# Fitting a minibinder to a molybdenum-binding periplasmic protein

A helical phenylalanine stands out at this site on the molybdenum-binding periplasmic protein of Gammaproteobacteria, because two helices of the starting 93-residue minibinder met over its ring. All structures and binding effects here were computed, and none was measured.

Target: MRSLALPACCASGSKPGRRARFFASANAAHPQALLQAGLAQECQGFASNQLMLTARRSPDNDGLDWLALLSTPRLRLATSTPGCDPSGDYTWQLFARIEARYPGLGNAMAGRAQQLVGGRDSLSVPPGEIAGAWLIRQNLADLFIGYAHYGPALATCDDLRTLTIPAPWNIRCDYQLARLRADPAALALYRFILGDVGQGYLRQAGFMPFSDAA

Starting binder: MSRRRREEEEEEENRREVLEYMDRGKVLVIPIGPLRVRIFKEDGKVIVDVEREDDEEDEEDEGEEMEALRVLLFLIIKLLPEARDNIRIRPLR

Predicted complex (target, then binder):
């Protein structure tokens, strides 16, 4: 675990026009440290992300739910690369949760998963393509685990099926802001990000807004 | 006033406030992990510049912060669409 040292641009004594206005983090401990040190005035989640399953549509598979698909050894499972890409790390956490509940099952998934993207020796997904869709269409995989925010783009595809991984199993990553200053520009950006308009854009793009409002 | 019109007015007010800040020659700075997002005007263009802090000890955690960065940039471009073609990303290690 890394130290929680604060960035120098957050330090008091910097000229007002050159000092940081926000601190954003995928790690809630950093904004919390700023609040405790008196450097931030408030801290709030602004977005979240999680995993989603993409599958090739076929008559044999379309009746299966997310866990049944992942439990079917004949279906080729592709993932990102743990240690190189956070979605890969979250995928292995998902497998660990499955293993804890169903001994043998999570380990079998991890053992057969092909880490086709996100790493040093990974396939190069063409610009503009969504990795899971591209891999399945190239006949390199039948299933892909990746970020849920790609769901809306894939939902209209006739050849693909997107499946929600339920909350007890999924890995949720919360993104947070800490507001450092109260000047009008900082407040304006902060209000946009956390307000109905900004959160609406996140929902339309498939990100999970921090508020659960549908 | 309708809800849609109120939202449009609020978005425009927030956008104007950020643009006026930059019109005064100021830089909006947002650190995120080992990275720093800077938003400013240069030669009449709105620029979003992403650069690494000089502290190399944070390189190994950049993957987690990259996803938060993507969400942040998405929102910044929604508020400041003129910056879409002016994103500068320094090489990451």
């Amino acid at each position: 675990m890394r130290s929680l040292a604060l960035p120098a641009c957050c330090a008091s004594g910097s000229k007002p026009g050159r000092r940081a206005r926000f601190f954003a983090s995928a790690n809630a401990a950093h904004p919390q440290a700023l609040l405790q040190a008196g450097l931030a005035q408030e801290c709030q989640g602004f977005a979240s992300n999680q995993l989603m399953l993409t599958a090739r549509r076929s008559p044999d598979n379309d009746g299966l739910d997310w866990l049944a698909l992942l439990s079917t050894p004949r279906l080729r499972l592709a993932t990102s690369t743990p240690g190189c890409d956070p979605s890969g790390d979250y995928t292995w956490q998902l497998f660990a949760r499955i293993e804890a509940r169903y001994p043998g099952l999570g380990n079998a998934m991890a053992g057969r998963a092909q880490q086709l993207v996100g790493g040093r020796d990974s396939l190069s997904v063409p610009p503009g393509e969504i990795a899971g869709a591209w891999l399945i269409r190239q006949n390199l995989a039948d299933l892909f685990i990746g970020y849920a925010h790609y769901g809306p783009a894939l939902a209209t595809c006739d050849d693909l099926r997107t499946l929600t991984i339920p909350a007890p199993w999924n890995i949720r990553c919360d993104y947070q802001l800490a507001r450092l200053r109260a000047d009008p520009a900082a407040l304006a950006l902060y209000r946009f990000i956390l307000g109905d308009v900004g959160q609406g854009y996140l929902r339309q793009a498939g990100f999970m807004p921090f508020s659960d409002a549908a | 006033m309708s809800r849609r019109r109120r939202e449009e007015e609020e978005e425009e007010e927030n956008r104007r406030e950020v643009l006026e800040y930059m019109d005064r020659g100021k830089v909006l700075v947002i650190p995120i992990g080992p990275l720093r997002v800077r938003i400013f005007k240069e030669d009449g263009k709105v620029i979003v510049d992403v650069e690494r802090e000089d502290d190399e000890e944070d390189e190994e955690d950049e993957g987690e912060e990259m996803e938060a960065l993507r969400v942040l940039l998405f929102l910044i471009i929604k508020l400041l669409p003129e910056a879409r073609d002016n994103i500068r990303i320094r090489p990451l290690r």

That phenylalanine was target F192. The binder's second helix also ran past target Y175 and F207, while its first strand paired with the target backbone at R21 and A24. Each variant made replacements in the incumbent, the best binder so far, and was compared with it.

## 1. V27E+P31Y+V71A

The binder bearing V27E+P31Y+V71A was predicted to stick better than the starting design. Tyrosine supplied the backbone NH that proline lacks, adding a hydrogen bond to target F22. Binder A71 kept target F207 but gave up F46 and Y175, and binder E27 found no steady partner. Better strand pairing may have helped, though no replacement was isolated. This became the incumbent.

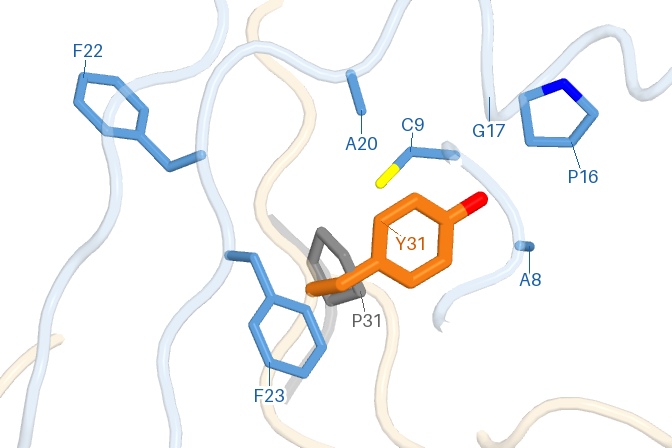
P31Y near target A20, F22 and F23, with the old side chain gray, the new one orange and target residues blue. In every panel, a dashed line is a polar contact in that particular model; the description keeps to bonds found in a majority of the models.

## 2. D61E+G63K

D61E+G63K was an affinity-enhancing change in the model. Binder G63 had only grazed target P86, whereas lysine hydrogen-bonded to the backbone of target C84 and G118 and lay against D85. Its amine suits backbone carbonyls and acidic surroundings. Binder position 61 stayed peripheral, so lysine seems the likelier contributor. Both replacements were carried forward.

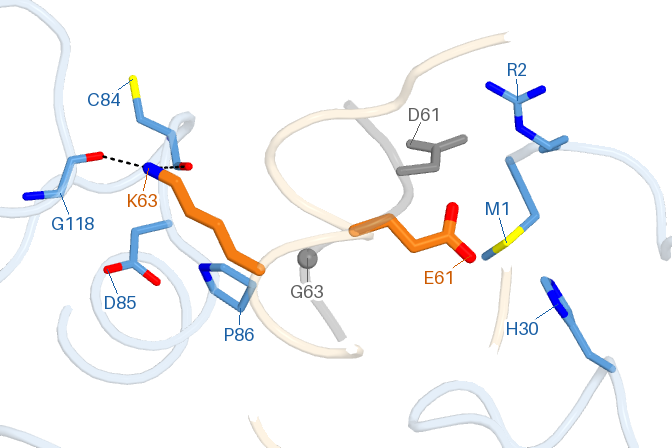
G63K and D61E with target R2, C84, D85 and G118.

## 3. I30M+E53N

With I30M+E53N, the binder was predicted to engage the target about as tightly as the incumbent, which stayed. Methionine covered target F22 as isoleucine had, suggesting that either hydrophobic shape served. Binder position 53 had no lasting contact before or after.

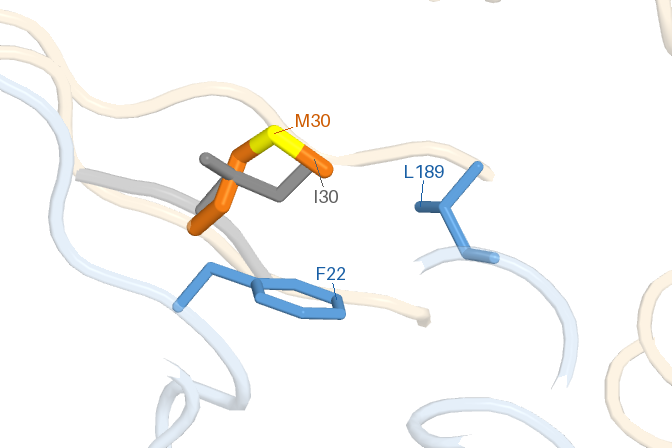
I30M beside target F22 and L189.

## 4. K63R+E65I+A68M

For K63R+E65I+A68M, computed binding was lower, and the variant was dropped. Arginine kept its charge but reproduced none of lysine's contacts. Isoleucine forfeited binder E65's hydrogen bonds to target S25 and the A26 backbone. Binder M68 reached beyond target Y175 to A24, S25 and A26, but the extra contact apparently did not compensate, and may have meant crowding.

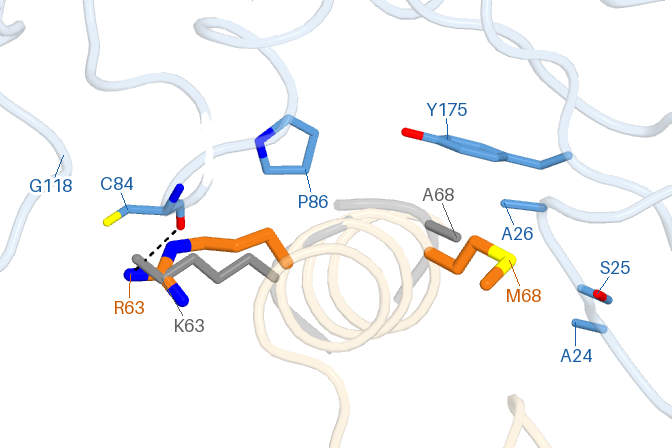
K63R and A68M with target S25, C84, G118 and Y175.

## 5. E56G+E65D

E56G+E65D was expected to leave the binder about as able to bind, so the incumbent stood. Aspartate, though shorter, preserved the hydrogen bonds to target S25 and A26, which plausibly explains the tolerance. Binder position 56 remained away from the interface.

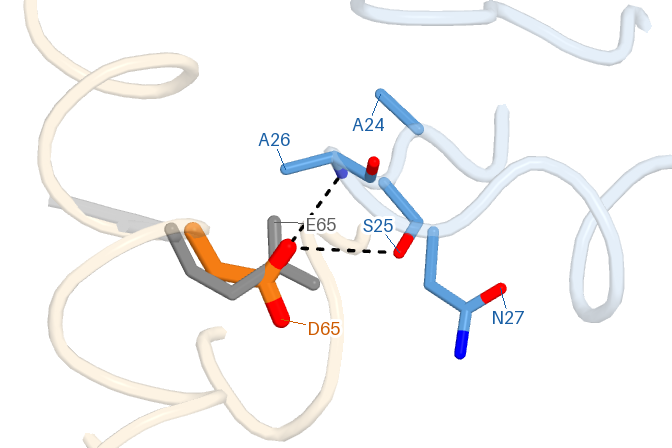
E65D beside target S25, A26 and N27.

## 6. V18A+K63S+E65W

Given V18A+K63S+E65W, the binder was predicted to bind far worse and was discarded. Serine merely brushed the target C84 loop, too short to replace lysine's hydrogen bonds, and tryptophan lost hold of target S25 and A26. Binder position 18 was marginal either way. As in variant 4, both polar anchors vanished together, so their costs cannot be separated.

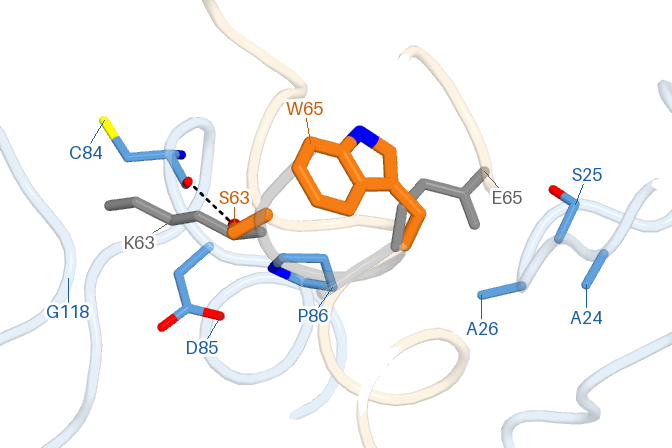
K63S and E65W with target S25, A26, C84 and G118.

## 7. E67Q+F74M

The binder bearing E67Q+F74M stuck about as well as the incumbent in the model and did not displace it. Glutamine still rested on target Y147 and hydrogen-bonded to H149, so the charge looked dispensable. Methionine took over binder F74's nonpolar contacts with target Y201 and A205, adding L202.

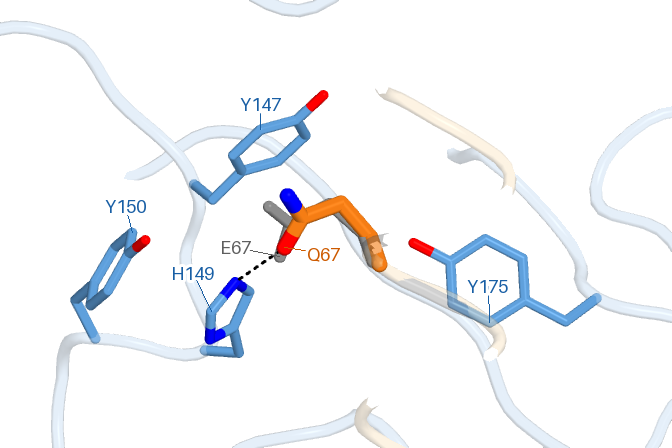
E67Q near target Y147 and H149.

## 8. N14Y+E64R

N14Y+E64R was computed to be roughly affinity-neutral and was not kept. Tyrosine traded a hydrogen bond with target R191 for packing on R191 and F192. Arginine retained target A26 and P86 but lost Y90, C173 and the hydrogen bond to Y147. Binder E64 may have mattered less than its contacts implied.

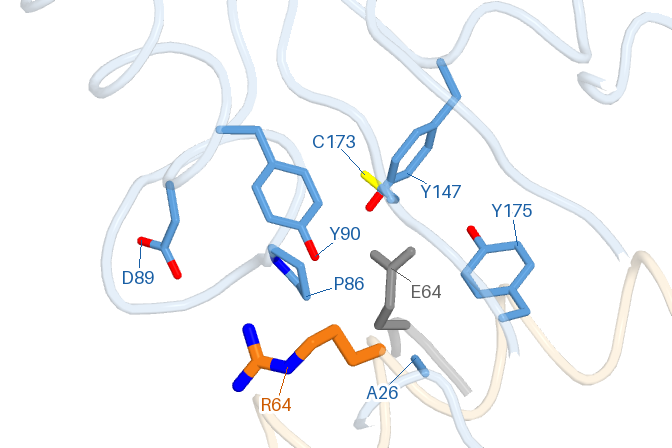
E64R among target A26, P86, Y90 and Y147.

## 9. E67D+R70N

With E67D+R70N, the modelled binder engaged less tightly than the incumbent and was set aside. Aspartate contacted target Y147 and Y175 but lost the hydrogen bond to H149. Since glutamine had preserved that bond, reach may matter at binder position 67. Binder N70 also withdrew from faint contacts with target H149 and Y150 and could share the blame.

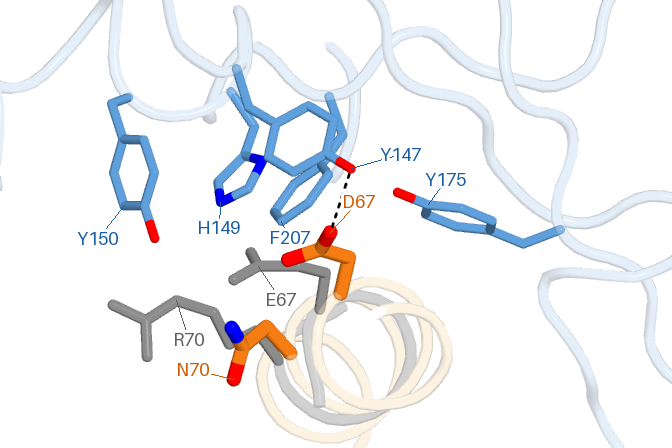
E67D and R70N near target Y147, H149 and F207.

## 10. N14K+E27D+Y31I

For N14K+E27D+Y31I, predicted binding was steady, leaving the incumbent in place. Isoleucine maintained the backbone bonds to target F22 and A24, so the ring seemed unnecessary. Aspartate kept the salt bridge to target R18 that binder E27 made in the incumbent. Lysine, like tyrosine earlier, exchanged the target R191 hydrogen bond for packing.

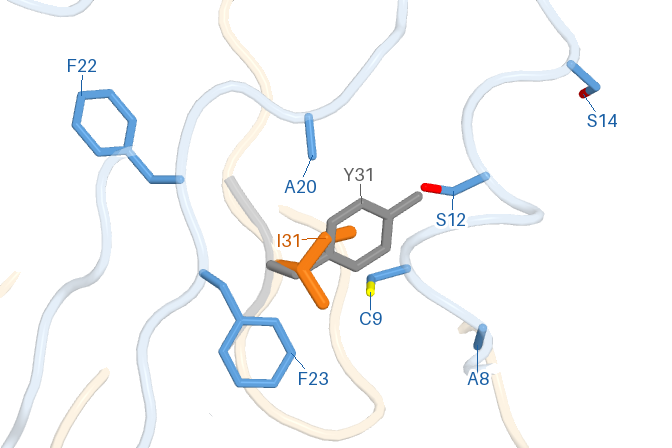
Y31I beside target C9, A20, F22 and F23.

## 11. E11F+R38Q

E11F+R38Q was expected to leave binding much the same and was not adopted. Phenylalanine stayed on target F192 but lost glutamate's packing and hydrogen bond with Y201. Glutamine removed a positive charge close to target R18. These effects may have been small or may have cancelled.

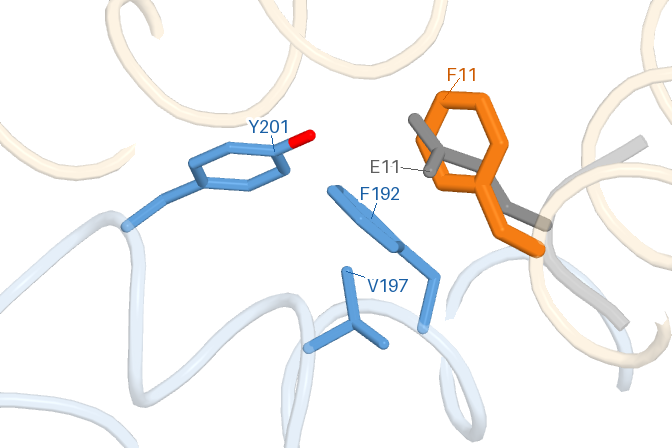
E11F near target F192, V197 and Y201.

## 12. N14D+E17R+R70Q

Given N14D+E17R+R70Q, the binder was predicted to bind essentially no differently, and the incumbent remained. Aspartate turned the hydrogen bond with target R191 into a salt bridge, perhaps too exposed to water to pay off. Binder R17 kept target A188 but lost P184, while binder Q70 stayed at the fringe.

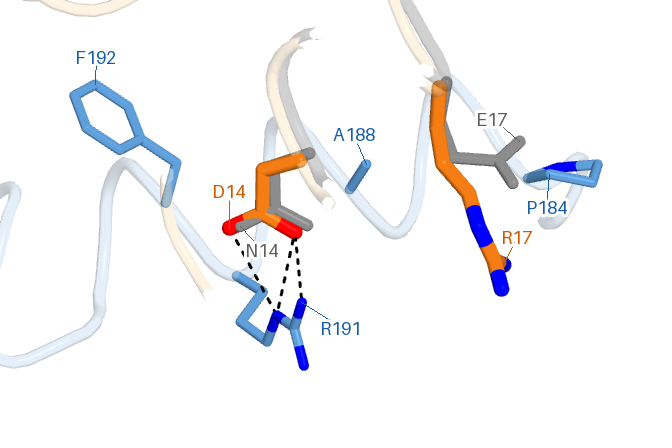
N14D and E17R with target P184, A188, R191 and F192.

## 13. E56Q+L72Y+L79W

The binder bearing E56Q+L72Y+L79W stuck far worse in the model and was rejected. Tyrosine pressed on target F46, which leucine had hardly reached, and tryptophan spread from target F192 onto A188 and L189. Meanwhile, the binder's first helix lost contacts with target A188, V197 and Y201, suggesting that the added bulk disturbed its seating. Binder position 56 still made no steady contact.

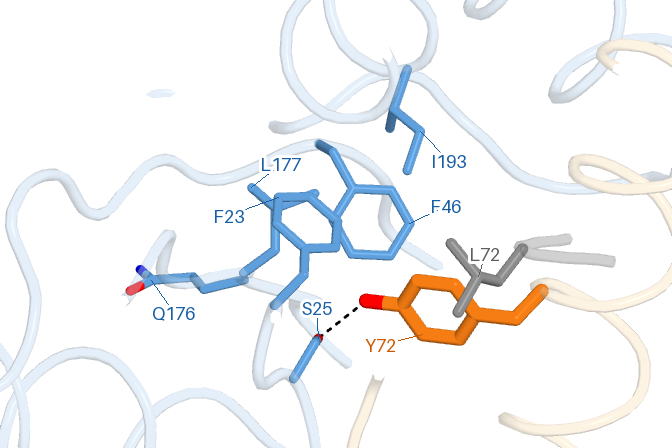
L72Y near target F23, F46 and I193.

## 14. E7V+A68F+A71K

E7V+A68F+A71K was predicted to be a strongly affinity-reducing change and was abandoned. Valine kept target V197 while removing an acid near D196. Phenylalanine extended to target A24, S25 and F46, and lysine placed a long, charged side chain against target F207. The binder shifted, and its E11 lost target F192 and the Y201 hydrogen bond. Overfilling beneath the second helix is a plausible cause.

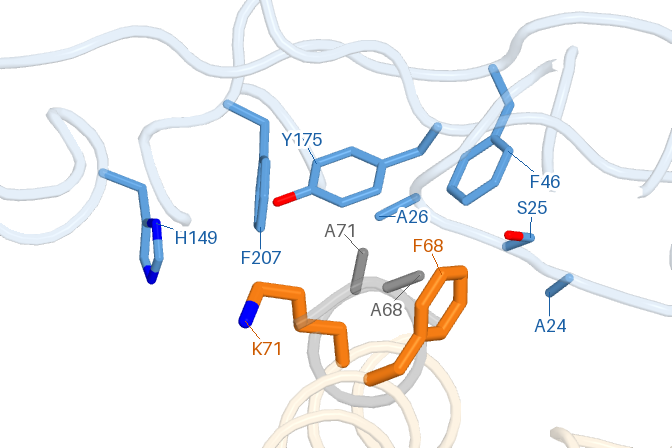
A68F and A71K among target A24, F46, Y175 and F207.

## 15. R38Y+E64M

With R38Y+E64M, the binder was computed to engage about as tightly as the incumbent, which was retained. Tyrosine replaced charge repulsion with packing on target R18. Methionine, like arginine before it, held only target A26 and P86, again suggesting that the Y147 hydrogen bond was expendable.

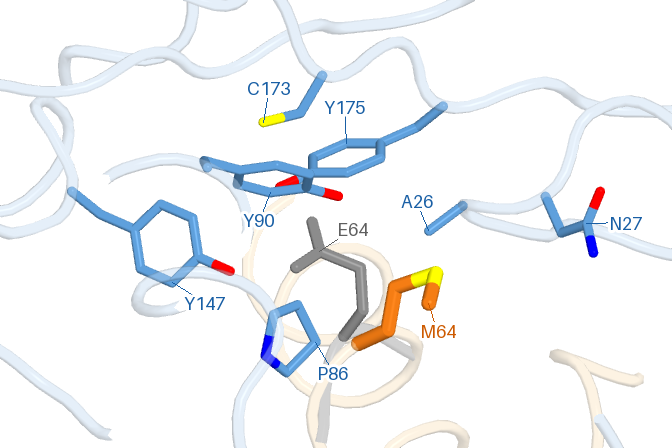
E64M among target A26, P86, Y90 and Y147.

## 16. Y31P+E60L+E65Q

For Y31P+E60L+E65Q, modelled binding held level, so the incumbent stayed. Glutamine preserved the hydrogen bonds to target S25 and A26. Leucine still covered target C84, D85 and P86 without putting an acid near D89. Proline gave up the backbone bond to target F22, so either that bond mattered less than variant 1 suggested or the other replacements offset its loss.

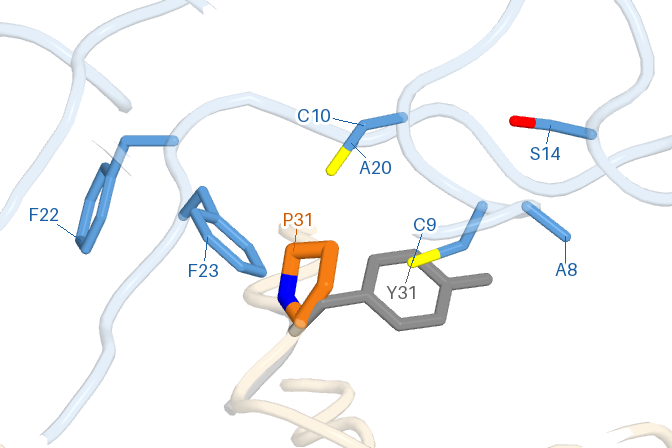
Y31P beside target C9, A20, F22 and F23.

## What this target wants

The best design was variant 2, carrying V27E+P31Y+D61E+G63K+V71A, with a confidently modelled interface and better predicted binding than the start.

Final binder: MSRRRREEEEEEENRREVLEYMDRGKELVIYIGPLRVRIFKEDGKVIVDVEREDDEEDEEEEKEEMEALRALLFLIIKLLPEARDNIRIRPLR

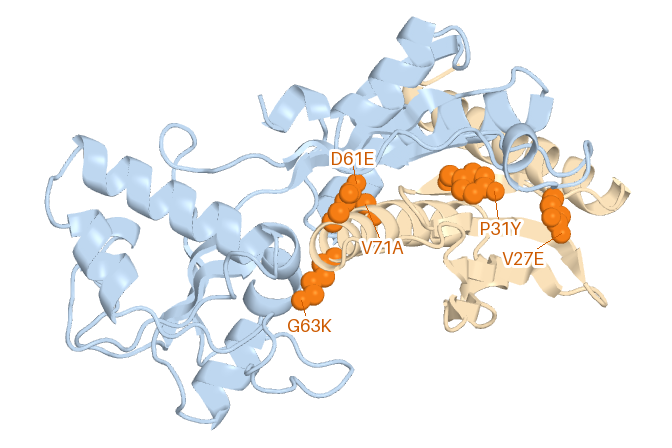
The final complex, with the target pale blue, the binder pale orange and side chains that differ from the start as orange spheres.

The predictions favor a binder strand paired along target R21 to A24, with some freedom of side chain at binder positions 30 and 31. On the second helix, they favor lysine at 63 for the target C84 and G118 backbone, glutamate, aspartate or glutamine at 65 for target S25 and A26, and glutamate or glutamine at 67 for target H149.

Nonpolar binder residues 74, 75 and 79 covered the target helices around F192 and Y201, although L75 was never varied. Binder positions 14 and 64 accepted quite different chemistry.

The predictions favor keeping alanine at binder positions 68 and 71 and leucine at 72 and 79. Larger residues there, and hydrophobic ones at 65, appeared only in variants with weaker computed binding, though always alongside other replacements.